User: The target is DoeB, an N-alpha-acetyl diaminobutyric acid deacetylase from Anaerolineae: MADVESPITTDLDLERDGKQVSYLRVPHSRNDSAWGSILIPITLVRNGPGPTVLFTGGVHGDEYEGPVVLSRLSRELEPEQIQGRVIIIPALNLPASLAGRRLSPVDGKDLNRVFPGSPSGTMSQIIADYVQRALLPLCDAVVDLHAGGYSLRFVPYISMHYLDDRALTERTFAALKAFNAPVGLIIKETSGQGLIDYEVEAMGKVFLCAELGGGGMLSTETLRITRDGVYNLLAHFGMFCEPLPTTPRPEAAACRLMEVPDPSYYHVATVSGVYEPFVDLGEPVEAGQLLGQVHALEDTARPPQPVAAQQSGLLLGVRAPARVERGDCLGVVGRDLVFHQMT

The starting minibinder is: SFDFDDPEDREALDEVFSDLYVNHPGFPDELLAAYRRADDDDEIEAELEELMEEYLDEDQQDVLRRYLDDNEGGNEGDELIAAFLYYWYIR

Where does it sit?

Advisor: Binder helix 1 lies along the target's K188–Q193 loop, helix 2 meets E325–D328, and helix 5 covers P263 and Y266. Here, residues numbered up to 91 are the binder's, and higher ones the target's. Every structure and binding effect described is computed, not measured.

User: S18 touches S191, N23 grazes Q193, and R36 forms salt bridges with E325 and D328. How does S18N+N23T+R36W affect affinity?

Advisor: Predicted affinity decreases sharply, and no reliable pose emerges. Tryptophan cannot pair with those acids as arginine does, which may contribute.

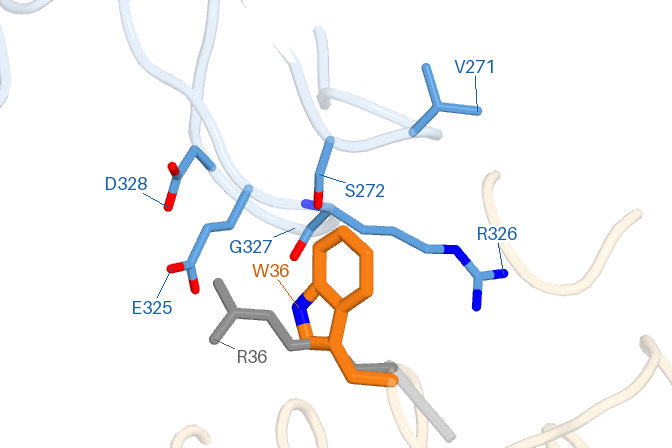
R36W overlaid on the earlier pose near E325, R326 and D328, with the old side chain gray, the new orange and target residues blue. Here and below, any dashes link polar atoms that lie close in one sampled model; some don't hold up in repeat predictions, and the text doesn't count them.

User: E8 has no lasting contact, D14 hydrogen-bonds to the T190 and S191 backbone, Y86 to E189 and V260, and W88 touches R113. Assume E8D+D14E+Y86M+W88V. Is binding predicted to drop?

Advisor: Yes, steeply. M86 lies against D262, P263 and Y266 without tyrosine's hydrogen bonds, and V88 bonds to R113 through its backbone. The longer E14 sits near E189, suggesting charge repulsion.

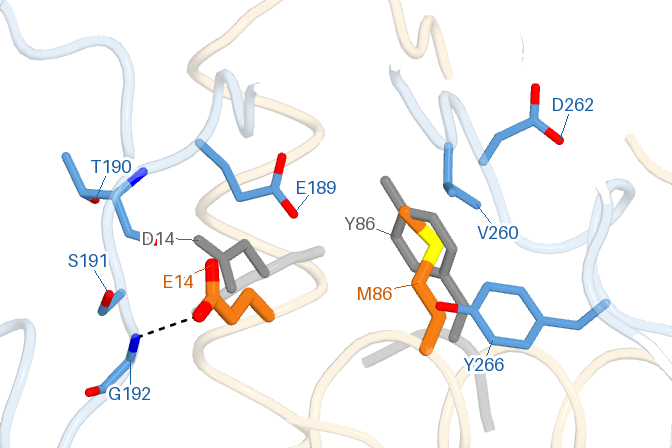
Y86M and D14E beside E189, S191 and Y266.

User: Y21 has no steady partner, L85 rests on Y266 and C329, and Y86 bonds to E189 and V260. For Y21R+L85H+Y86M, which way does binding move?

Advisor: Upward in the predictions, so this becomes the working design. R21 hydrogen-bonds to the backbone of S191 and Q193, despite nearby positive R113, and H85 to that of G327 and C329. These bonds plausibly anchor both helices. M86 stays on P263 and Y266; its presence in the previous variant too shows how little a group reveals about one swap.

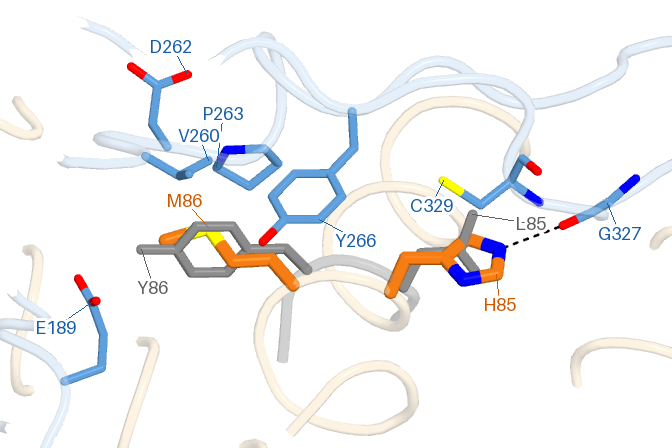
Y86M and L85H beside P263, Y266, G327 and C329.

User: E15 hydrogen-bonds to S191, Y35 lies against R326 and G327, and A83 touches P263. Quick check on E15M+Y35F+A83N: gain, loss, or wash?

Advisor: A large predicted loss, with no dependable pose. Methionine gives up E15's hydrogen bond, and asparagine may suit the nonpolar proline ring poorly.

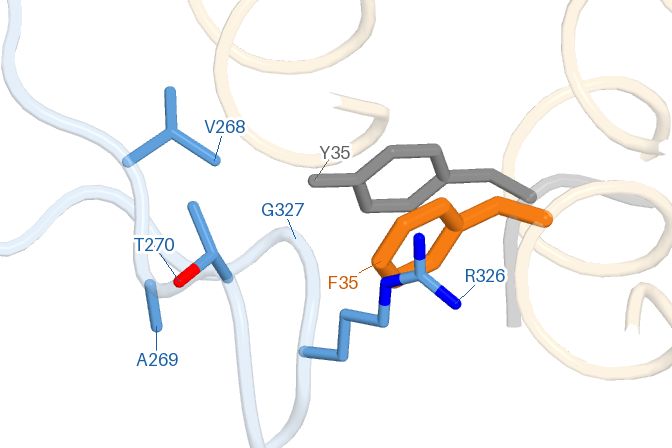
Y35F overlaid on the earlier pose near R326 and G327.

User: A82 touches P263, H85 bonds to G327 and C329, and R91 bonds to H161 and pairs with D197. Would A82G+H85A+R91L lose grip?

Advisor: Yes, its modelled grip loosens greatly, leaving the pose uncertain. Alanine and leucine cannot make those polar side-chain contacts, and glycine may destabilize helix 5.

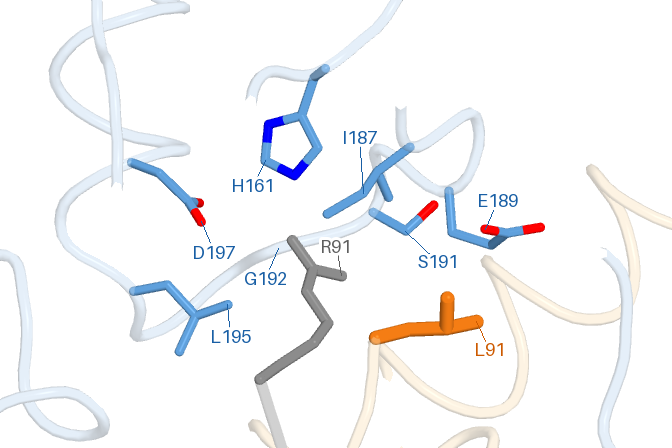
R91L overlaid on the earlier pose near H161, L195 and D197.

User: P7 has no stable contact, V22 touches Q193, Y67 touches P263, and W88 rests on R113. Evaluate the effect of P7D+V22N+Y67F+W88L on affinity.

Advisor: Computed affinity falls a long way. Without a trustworthy pose the cause is unclear, though leucine offers R113 no aromatic face.

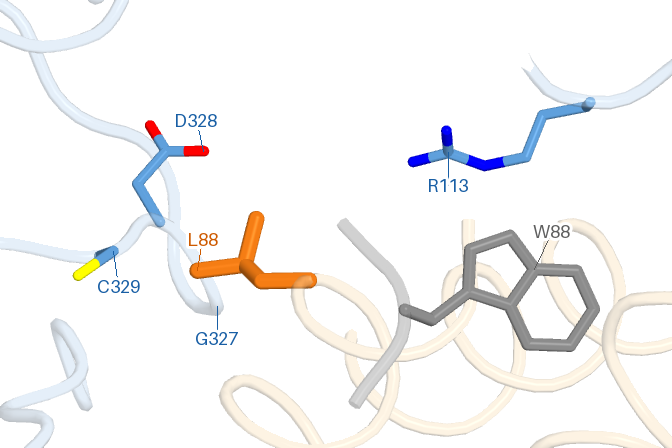
W88L overlaid on the earlier pose near R113 and C329.

User: Y67 touches P263, D78 brushes V268 and T270, H85 bonds to G327 and C329, and M86 covers E189, D262, P263 and Y266. With Y67F+D78E+H85P+M86Y, should binding drop?

Advisor: Yes, it's predicted to drop heavily. F67, E78 and P85 hold no steady contacts, while Y86 takes over the G327 and C329 bonds. Proline probably distorts helix 5, shifting its fit.

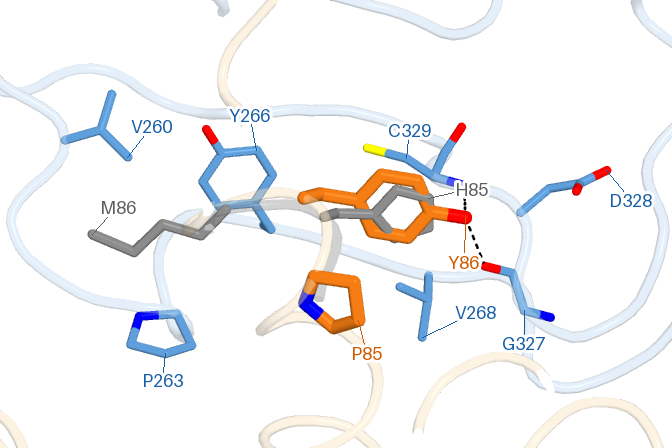
M86Y and H85P beside Y266, G327 and C329.

User: E11 and E76 lack steady partners, D14 touches E189 and bonds to T190 and S191, and A82 touches P263. Which direction does E11R+D14A+E76K+A82R take binding?

Advisor: Upward: predicted binding improves, and this is now the working design. R11 forms a salt bridge with D164, and A14 touches E189 without a negative charge. R82 stretches across P263, Y266 and V268, bonding to Y266's backbone, while K76 stays free. Better charge matching and coverage may outweigh the hydrogen bonds lost, including H85's to C329.

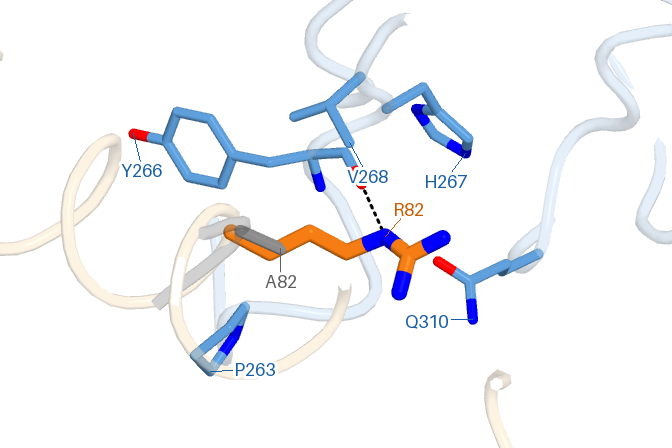
A82R beside P263, Y266 and V268.

User: S18 bonds to Q193's backbone, R82 to Y266's, and Y67 and A83 touch P263. S18Y+Y67M+R82H+A83M: gain, loss, or wash?

Advisor: A heavy loss is predicted. Y18, H82 and M83 still touch the target, but M67 leaves P263 and both backbone bonds vanish. Contact alone apparently doesn't replace them.

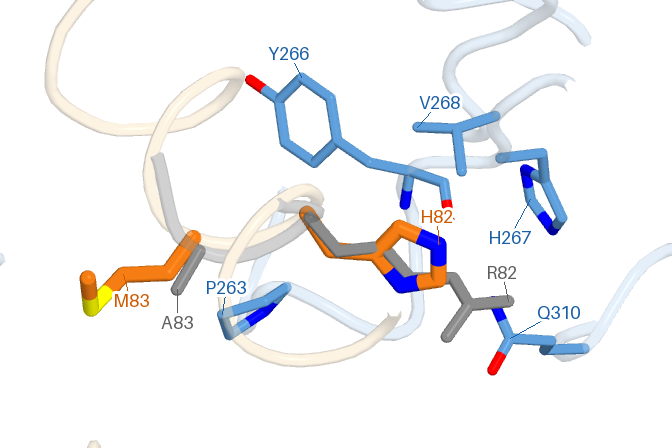
R82H and A83M beside P263, Y266 and V268.

User: R10 pairs with E189, R36 with E325 and D328, and M86 and I90 both touch Y266. Would R10L+R36H+M86F+I90N loosen the grip?

Advisor: Yes, considerably, in the model. F86 spreads to V260 and P261, and N90 bonds to Y266. But L10 is uncharged and H36 loses contact, so the missing salt bridges probably matter more.

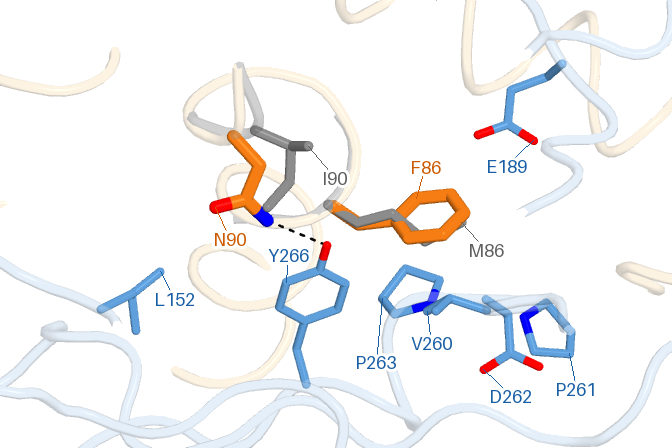
M86F and I90N beside V260, P261 and Y266.

User: F4 touches D262 and P263, R11 pairs with D164, R36 with E325 and D328, and Y87 skims E189 and P263. What does F4Y+R11M+R36I+Y87F do to affinity?

Advisor: Predicted affinity decreases greatly. Y4 adds P261, M11 touches T190, F87 meets E189, and I36 only grazes R326. These contacts seem poor compensation for the arginines' salt bridges.

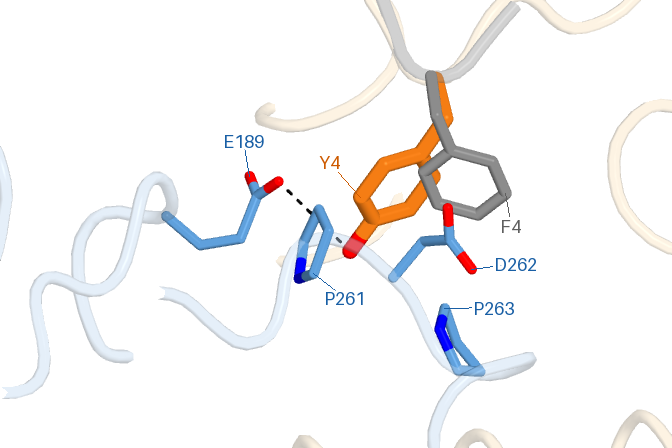
F4Y beside P261, D262 and P263.

User: N23, D39 and D70 have no lasting target contacts. Assume N23D+D39E+D70T. Is a drop expected?

Advisor: No, binding is predicted to stay about level. The replacements don't engage the target either, which likely explains it. The working design stays unchanged.

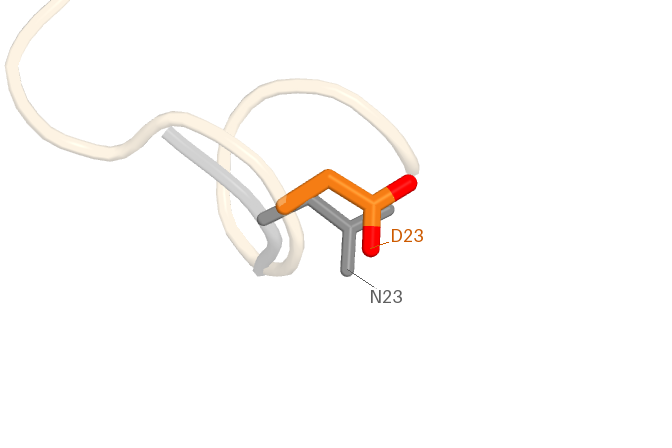
N23D, with no target residue close enough to draw.

User: R11 pairs with D164, R21 bonds to S191 and Q193, Y67 touches P263, and H85 bonds to G327. Which way does binding go with R11A+R21Y+Y67F+H85A?

Advisor: Downward: computed binding deteriorates. F67 keeps P263, but A11 loses D164, Y21 merely brushes R113, and A85 hardly reaches the target. The forfeited polar contacts are the likely cost.

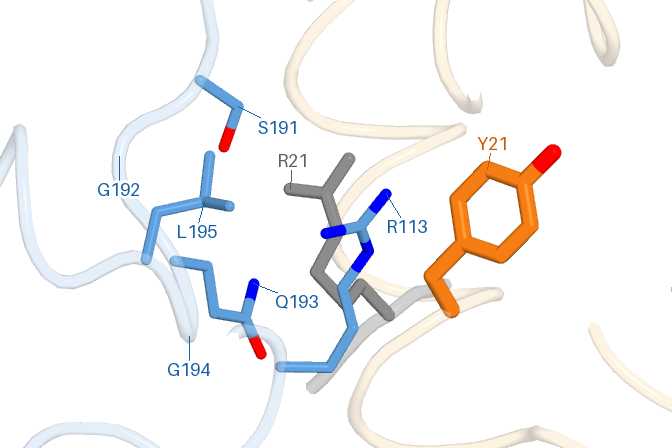
R21Y beside R113, S191 and Q193.

User: R11 pairs with D164, A14 touches E189, Y35 lies on R326 and G327, and D78 skims T270 and R326. R11L+A14E+Y35R+D78A: gain, loss, or wash?

Advisor: A large predicted loss, with no credible pose. Repulsion may contribute, since the swaps would put an acid by E189 and an arginine by R326 while removing D164's partner.

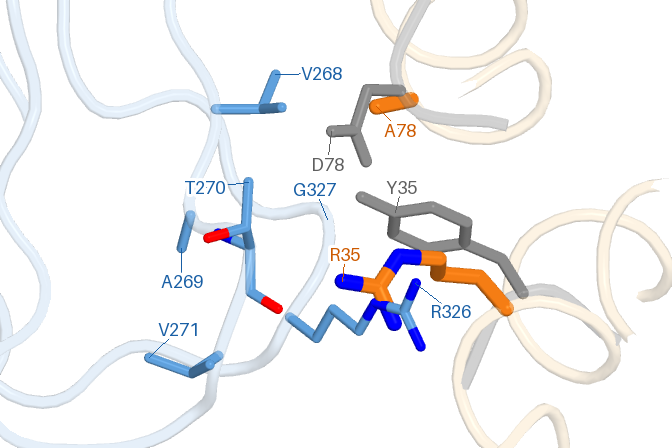
Y35R and D78A overlaid on the earlier pose near T270, R326 and G327.

User: R10 pairs with E189, A14 touches it, R36 pairs with E325 and D328, and M86 covers D262, P263 and Y266. Would R10V+A14I+R36Q+M86I lose grip?

Advisor: Yes, its predicted grip loosens substantially. V10 and I14 touch E189, I86 keeps methionine's partners, and Q36 hydrogen-bonds to E325 and R326. The salt bridges are gone, suggesting that charge itself matters at these acidic patches.

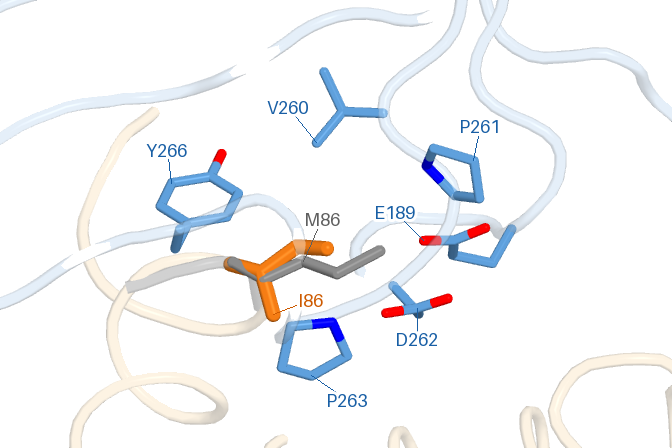
M86I beside D262, P263 and Y266.

User: V22 touches Q193, Y35 and A38 bond to R326 through their backbones, and A83 touches P263. Evaluate V22K+Y35F+A38E+A83S for affinity.

Advisor: Modelled affinity decreases markedly. K22 gains a hydrogen bond to Q193, and F35 still lies on R326 and G327. However, both backbone bonds to R326 disappear and S83 scarcely reaches P263, which may loosen the fit.

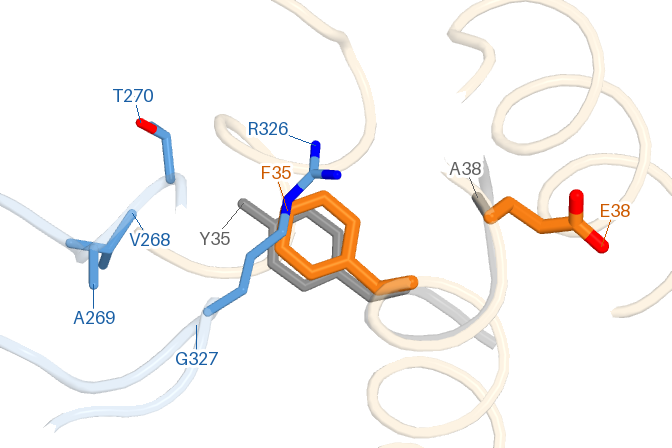
Y35F and A38E beside R326 and G327.

User: R11 pairs with D164, E79 grazes Q310, H85 bonds to G327, and Y87 skims E189 and P263. Given R11A+E79Y+H85S+Y87F, is binding predicted to drop?

Advisor: Yes, sharply. A11 and Y79 make no steady contact, S85 touches only Y266, and F87 meets E189. Losing the D164 and G327 links probably hurts, though the contacts don't explain why this fares worse than the earlier variant lacking both.

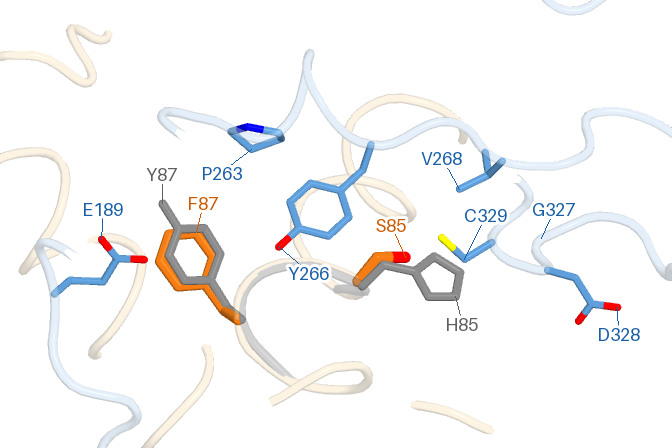
H85S and Y87F beside E189, Y266 and G327.

User: Which design comes out best, and what does this target want?

Advisor: The best predicted binder is the working design, carrying Y21R+L85H+Y86M and E11R+D14A+E76K+A82R: SFDFDDPEDRRALAEVFSDLRVNHPGFPDELLAAYRRADDDDEIEAELEELMEEYLDEDQQDVLRRYLDDNEGGNKGDELIRAFHMYWYIR

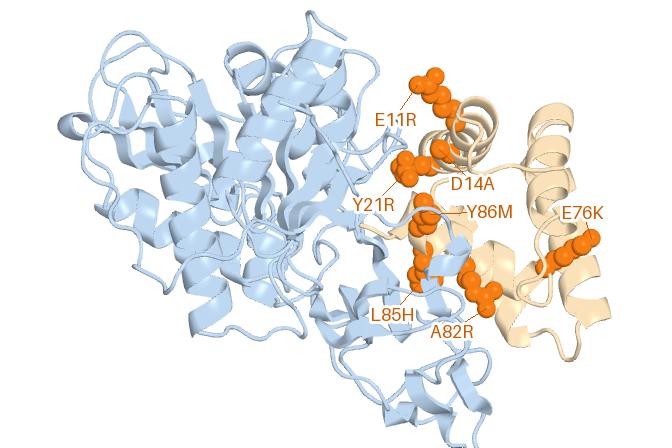
The final complex, with the target pale blue, the binder pale orange and side chains changed from the start as orange spheres.

Because swaps come in groups, each position's role is an inference. The predictions favor arginines facing the target's acids: R10 at E189, R11 at D164, R36 at E325 and D328, and R91 at D197. They also favor side chains that hydrogen-bond to target backbone: S18 and R21 along S191–Q193, R82 at Y266, and H85 at G327.

Around P263 and Y266, they favor the nonpolar surfaces of F4, Y67, A83 and M86. Y35 suits R326 and G327, W88 holds R113 through its backbone, and small, neutral A14 fits beside E189.

They disfavor neutralizing those arginines, glutamate at 14, shrinking H85, and proline or glycine within helix 5. Positions 23, 39 and 70, which make no steady target contact, appear to tolerate the polar swaps tried.